Designing a nanobody against an archaeal peptidase A2 domain

The starting design is a nanobody directed at a peptidase A2 domain-containing protein from Candidatus Altarchaeota. Every structure and binding effect described here is a computed prediction, with no measurement behind it. Residues are numbered sequentially along each chain, without an antibody numbering scheme.

Target: MALTVRYKKGPKRVYRPYIEVVLCNEDKSKKVACLLDSGADTSFIPRAFAEYLNLNLSAEPEESKGVMGTFETVLSHMTIIVPKARPRIILPVVPVRVPVEDKFDPMFLIGRNGFFDKFEITFREHKREVKLKIVPKRAY

Starting nanobody: QVQLQESGGGLVQAGGSLRLSCAASGSIAGIYSVTWYRQAPGKQREWVATMFSTGILLYASSVEGRFTLSRDNAKNTVYLQMNSLKPEDTAVYYCNLLMNGQSYWGQGTQVTVSS

Structure prediction before any mutation:
Amino acid sequence: MALTVRYKKGPKRVYRPYIEVVLCNEDKSKKVACLLDSGADTSFIPRAFAEYLNLNLSAEPEESKGVMGTFETVLSHMTIIVPKARPRIILPVVPVRVPVEDKFDPMFLIGRNGFFDKFEITFREHKREVKLKIVPKRAY
Amino acid sequence: QVQLQESGGGLVQAGGSLRLSCAASGSIAGIYSVTWYRQAPGKQREWVATMFSTGILLYASSVEGRFTLSRDNAKNTVYLQMNSLKPEDTAVYYCNLLMNGQSYWGQGTQVTVSS
């Protein structure tokens, strides 16, 4: 089944492929709009959000390089639910990078690992739409 | 350069209330987030609550339901309303403001909750 989502105006007043997801861990969850970012290997959420979810942040910090420059992150995992998909999609162990310290504009990014490989994703820039189609488990 | 001044701390009995203020020397209309942290003597700094520019409000489990974030853009001030205070809330409270790719910290305000 496919989910089609219109782009939303982001913090820099540019339309981008944000999707609404529920980020979860244990008994904590929160709905948030995340940017689908094919240029990111791993998803990224702000430190404060990871603290709220009670993510395991005990891993050794690693240097990460992104559009915002070089900074330290900790690798963790979270559940992502795509509540508007039919049927509803639950991705239970998605890797996520969490900054050691929040230093810049809050970023909620969905990267390729643990998410993109579950879908065929079509960006229709001229219509400001993105489609997500589930790839059956044995199709790749 | 934005300077932050925390205020509103003090001594209060358990069950009481305080409102902390974090006043900025310039406009806060363009903030990305405001976070309150606290640190008790001999302990690591603890995340308390965050307000994102998107309207998302997050609270630590130890304070959820008791603490409330708000802001007044006309006064360039962010507030932490603290109700039903407990001795465990005793700490220096710090305000952190993220704006324009920069992180700004206040000097902290002492909150002491007596039993």

The nanobody's framework Trp47 and CDR2 residues Thr50 and Leu58 lie against a target helix bearing Ala48, Phe49, Glu51 and Tyr52. Also in CDR2, Phe52 meets target Pro46, Pro106 and Phe108, while Ile56 touches target Val32. Framework Ser61 and Glu64 make polar contacts with target Lys28. Tyr32 in CDR1 and Leu98 in CDR3 rest on the target loop spanning Asp102 to Pro106. Each candidate is made from, and compared with, the best design so far, called the template.

1. The first candidate has glutamine in place of Asn96 and valine in place of Leu98, both in CDR3. Asn96 has no stable target contact, and Leu98 packs against target Asp102 and Lys103. The modelled interface improves, and this becomes the template. Gln96 hydrogen-bonds to the backbone of target Asp102, while Val98 meets target Phe104. Glutamine's extra reach may help, though neither change is tested alone.

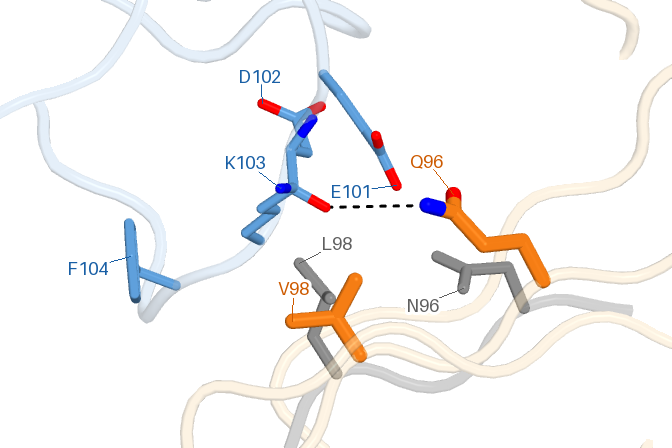
Valine in place of Leu98 and glutamine in place of Asn96 beside target Glu101 to Phe104, with old side chains gray, new ones orange and target residues blue. These views use one predicted model apiece and draw its polar contacts as dashes; the description keeps to bonds found in a majority of the models.

2. Next come phenylalanine in place of Tyr32, tyrosine in place of Phe52 and glycine in place of Leu58. The old residues touch, respectively, target Asp105 and Pro106; Pro46 and Pro106; and Lys30, Phe49 and Tyr52. This candidate is expected to be a much weaker binder. It has no reliable pose from which to read contacts. Losing the leucine side chain or adding a hydroxyl near the target prolines could each be costly.

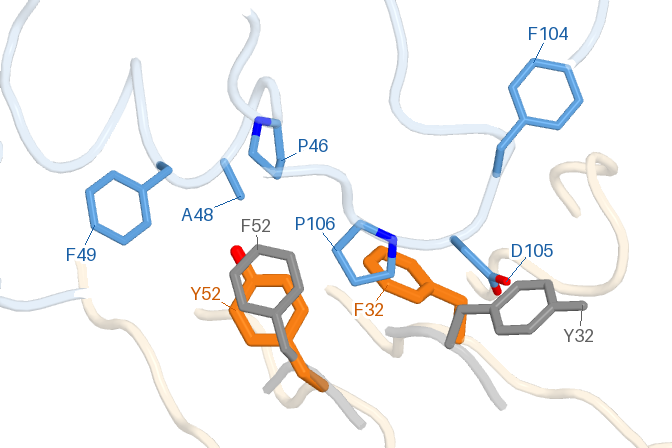
Tyrosine in place of Phe52 and phenylalanine in place of Tyr32, overlaid on the template's pose near target Pro46, Asp105 and Pro106.

3. This candidate carries glutamate in place of Phe52, threonine in place of Ile56 and asparagine in place of Val98. Phe52 lies on target Pro46 and Pro106, Ile56 grazes target Lys30 and Val32, and Val98 contacts target Phe104. The set is predicted to be strongly deleterious. The model cannot place the nanobody with confidence, plausibly because polar groups replace nonpolar packing at every changed site.

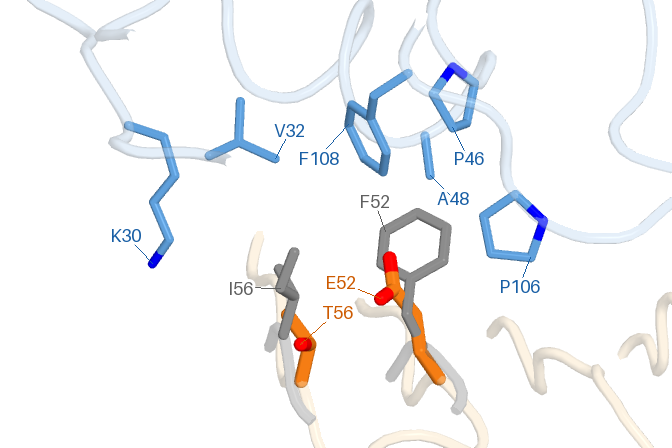
Glutamate in place of Phe52 and threonine in place of Ile56, overlaid on the template's pose near target Val32, Pro46 and Pro106.

4. Aspartate in place of Tyr32, which rests on target Asp105 and Pro106, now accompanies tyrosine in place of Phe52 and glycine in place of Leu58. Those residues cover the target's prolines and helix, respectively. By the model, the candidate is far less likely to bind. No dependable pose emerges. The CDR2 changes shared with candidate 2 are the natural suspects, although aspartate might also repel target Asp105.

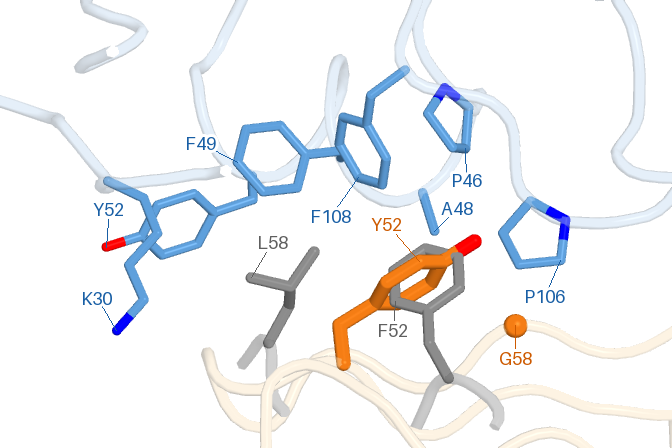
Tyrosine in place of Phe52 and glycine in place of Leu58, with target Pro46, Phe49, Tyr52 and Pro106.

5. A single CDR2 change puts arginine in place of Tyr59, which only brushes target Lys28 and Tyr52. The modelled interface deteriorates. Arg59 makes the same faint contacts, but the salt bridge from nanobody Glu64 to target Lys28 disappears. The new positive charge may compete for the glutamate or repel the lysine.

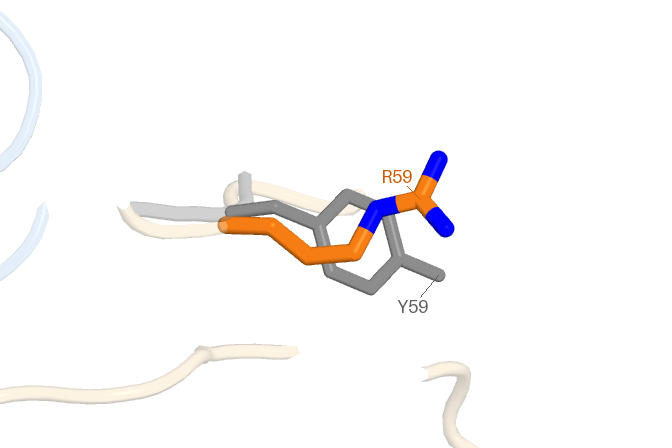
Arginine in place of Tyr59, with no target residue near enough to be drawn.

6. Here the changes are valine in place of Ile56, isoleucine in place of Gln96 and aspartate in place of Ser103 in CDR3. Ile56 lightly touches target Lys30 and Val32, Gln96 bonds to the target Asp102 backbone, and Ser103 skims target Glu101 and Asp102. Predicted binding is much weaker. The pose is uncertain, but isoleucine cannot make glutamine's hydrogen bond, and aspartate would bring negative charge toward acidic target residues.

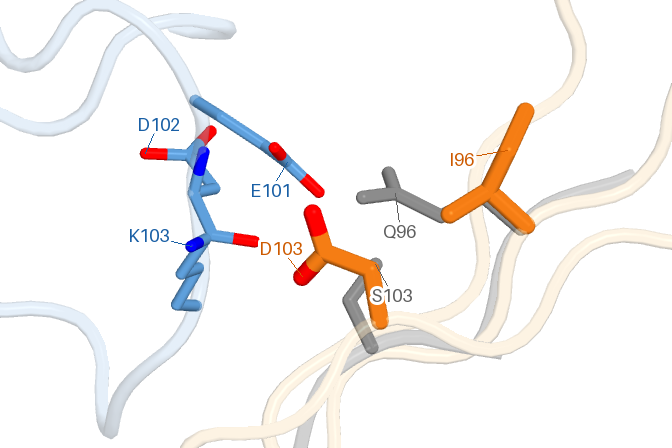
Aspartate in place of Ser103 and isoleucine in place of Gln96, overlaid on the template's pose beside target Glu101, Asp102 and Lys103.

7. Histidine in place of Phe52 alters only the ring that sits on target Pro46 and Pro106. The change is predicted to be highly deleterious. His52 contacts target Phe49, Pro106 and Phe108 but leaves Pro46. Elsewhere, nanobody Val98 gains target Asp102 and Tyr32 loses target Asp105. A smaller, more polar ring probably suits this nonpolar patch poorly.

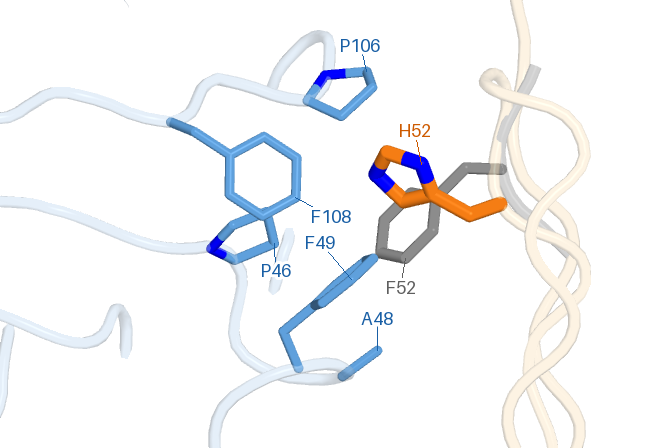
Histidine in place of Phe52 among target Pro46, Phe49, Pro106 and Phe108.

8. The next candidate combines histidine in place of Thr50, isoleucine in place of Tyr59 and isoleucine in place of Val98. Thr50 packs against target Ala48, Tyr59 grazes target Lys28 and Tyr52, and Val98 meets target Phe104. A weaker binder is expected. His50 keeps target Ala48, Ile59 only brushes target Tyr52, and Ile98 shifts to target Asp102 and Lys103. CDR2 gains packing elsewhere, but nanobody Trp47 loses target Glu51 and Gln96 loses its hydrogen bond. Those losses may outweigh the gains.

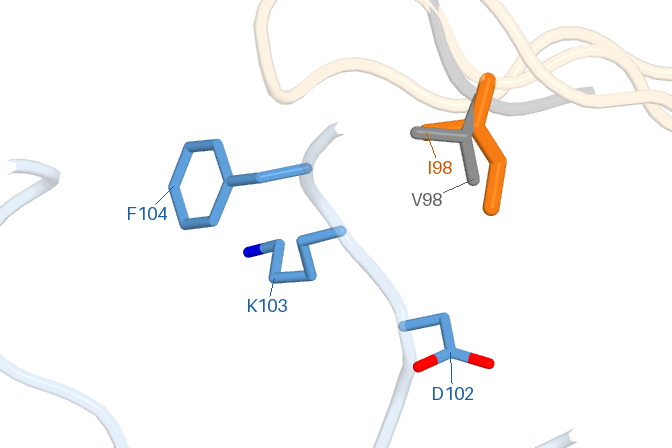
Isoleucine in place of Val98 beside target Asp102, Lys103 and Phe104.

9. Serine in place of Phe52 exchanges the ring over target Pro46 and Pro106 for a small hydroxyl side chain. The modelled interface deteriorates sharply. No convincing pose remains, and since this is the only change, the phenyl ring appears to be an anchor.

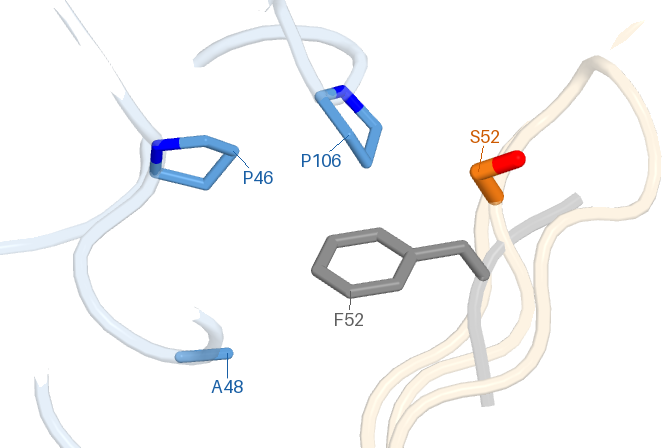
Serine in place of Phe52 near target Pro46, Ala48 and Pro106.

10. Aspartate in place of Phe52 offers the same target prolines a charged neighbor. The model rates this candidate much less likely to bind. Asp52 touches target Phe49 and Pro106 but not Pro46, while nanobody Leu58 gains target Ala48 and Tyr32 loses target Asp105. As with histidine and serine, the likely problem is less nonpolar cover, here compounded by the cost of stripping water from a charge.

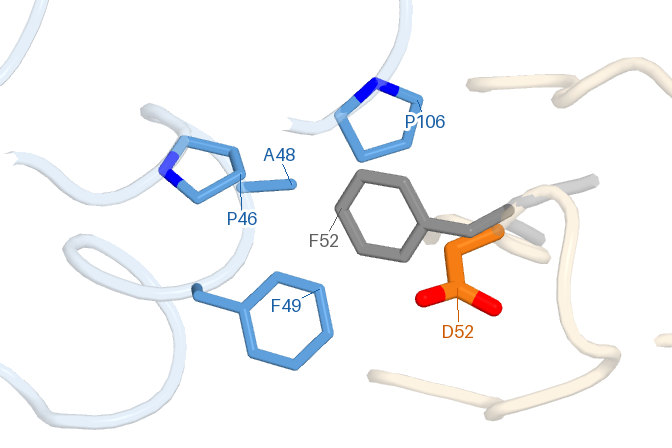
Aspartate in place of Phe52 with target Pro46, Ala48, Phe49 and Pro106.

11. In CDR3, this candidate has methionine in place of Gly101 and tyrosine in place of Ser103. The glycine just reaches target Lys103 and Phe104, and the serine skims target Glu101 and Asp102. The pair is predicted to be very deleterious. Yet Met101 packs against target Met68, and Tyr103 hydrogen-bonds to target Glu101 and leans on target Lys103. These contacts do not explain the outcome.

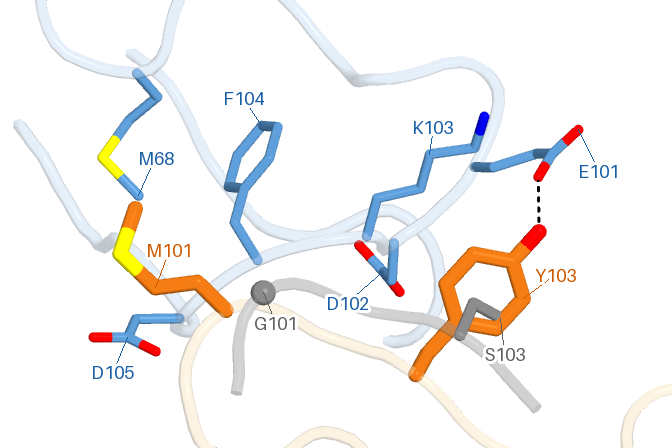
Methionine in place of Gly101 and tyrosine in place of Ser103 near target Met68 and Glu101 to Asp105.

12. In CDR1, methionine in place of Ser33 lengthens a residue with no lasting target contact. The candidate is expected to be a stronger binder and becomes the template. Met33 packs against target Asp102 and Pro106, and nanobody Phe52 adds target Phe49. The flexible, nonpolar chain probably fills space that serine leaves empty.

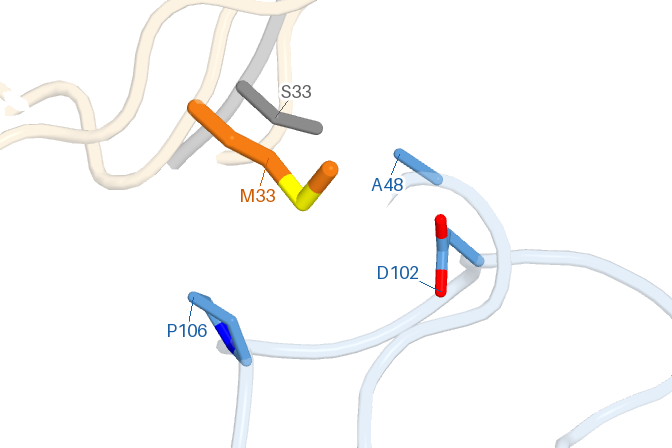
Methionine in place of Ser33 with target Ala48, Asp102 and Pro106.

13. Now arginine in place of Gly101 is paired with threonine in place of Ser103. In the current template, the glycine backbone hydrogen-bonds to target Asp105 and the serine rests on target Lys103. Binding becomes less likely, by the model. Arg101 packs against target Met68 and Phe104, and Thr103 bonds to the target Asp102 backbone. However, the bond to target Asp105 is gone and nanobody Ile56 loses target Val32, which may make this a poor trade.

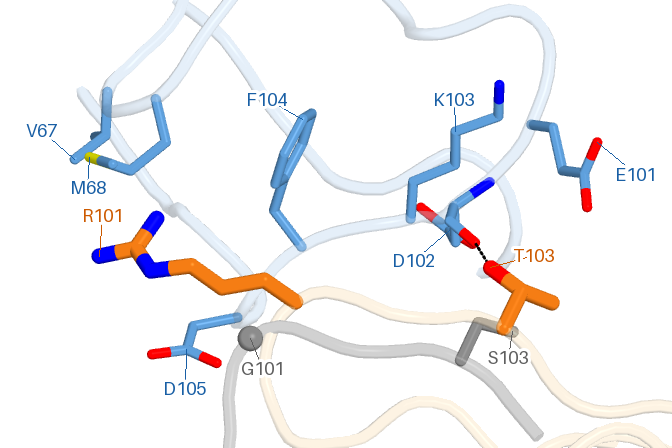
Arginine in place of Gly101 and threonine in place of Ser103 near target Met68, Asp102, Phe104 and Asp105.

14. This candidate has tryptophan in place of Leu58 and serine in place of Gln102 in CDR3. Leu58 sits against target Lys30, Phe49 and Tyr52, whereas Gln102 hardly reaches target Lys103. A much weaker binder is expected. The model finds no trustworthy pose. Tryptophan may be too bulky for the leucine's site, though the serine could contribute.

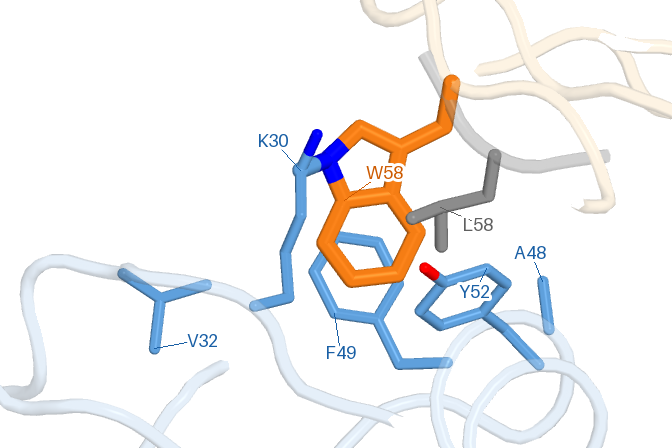
Tryptophan in place of Leu58 among target Lys30, Val32, Phe49 and Tyr52.

15. Here we have tryptophan in place of Tyr32, leucine in place of Val98 and asparagine in place of Gly101. Tyr32 lies on target Asp105 and Pro106, Val98 touches target Phe104, and the Gly101 backbone bonds to target Asp105. The combination is predicted to be beneficial and is carried forward. Trp32 only grazes target Pro106, but nanobody Ile31 now packs against target Pro11 and Pro106. Leu98 spans target Asp102, Lys103 and Phe104. Asn101 contacts target Met68 and Asp105, keeping the backbone bond and adding another to the Asp105 backbone. Nanobody Asn100 also bonds to target Asp105 through its backbone, while Ser103 loses target Lys103. The richer hydrogen bonding is a plausible cause, but no change is isolated.

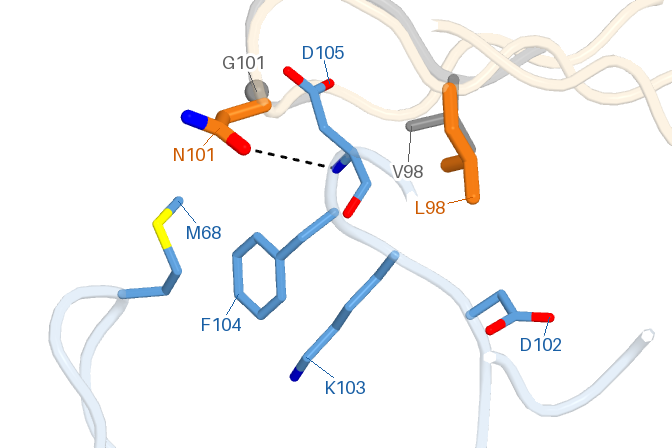
Leucine in place of Val98 and asparagine in place of Gly101 beside target Met68 and Asp102 to Asp105.

Candidate 15 is the best design overall, with a confidently modelled interface and far better predicted binding than the start. It carries Trp32, Met33, Gln96 and Asn101, and position 98 is leucine again.

Final nanobody: QVQLQESGGGLVQAGGSLRLSCAASGSIAGIWMVTWYRQAPGKQREWVATMFSTGILLYASSVEGRFTLSRDNAKNTVYLQMNSLKPEDTAVYYCQLLMNNQSYWGQGTQVTVSS

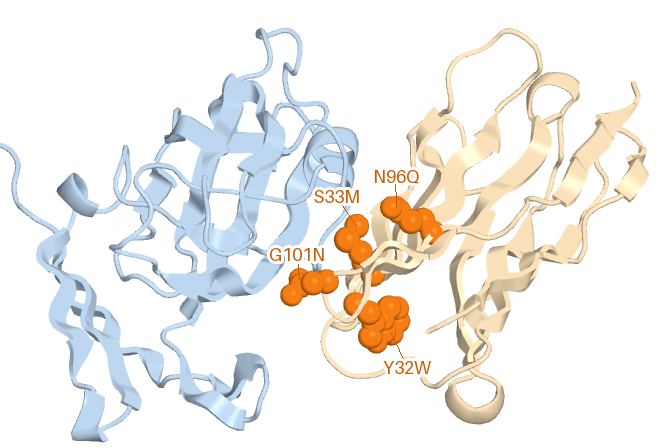
The final complex, with the target pale blue, the nanobody pale orange and side chains that differ from the start as orange spheres.

Against this target, the predictions favor a nonpolar core: nanobody Phe52 on target Pro46, Phe49, Pro106 and Phe108, with Met33 and Ile31 also covering Pro106. Nanobody Trp47, Thr50 and Leu58 hold the target helix, Ile56 covers target Lys30 and Val32, and Glu64 pairs with target Lys28. Along the target's Asp102 to Asp105 loop, the favored design combines aliphatic packing from Leu98 with hydrogen bonds from neutral Gln96 and Asn101 and the Asn100 backbone.

The predictions most clearly disfavor smaller, polar or charged residues at nanobody position 52, and they also disfavor arginine at 59. Glycine or tryptophan at 58, long side chains at 101 and replacements for Ser103 all appear in candidates with weaker predicted binding, but only alongside other changes, so those warnings are less certain.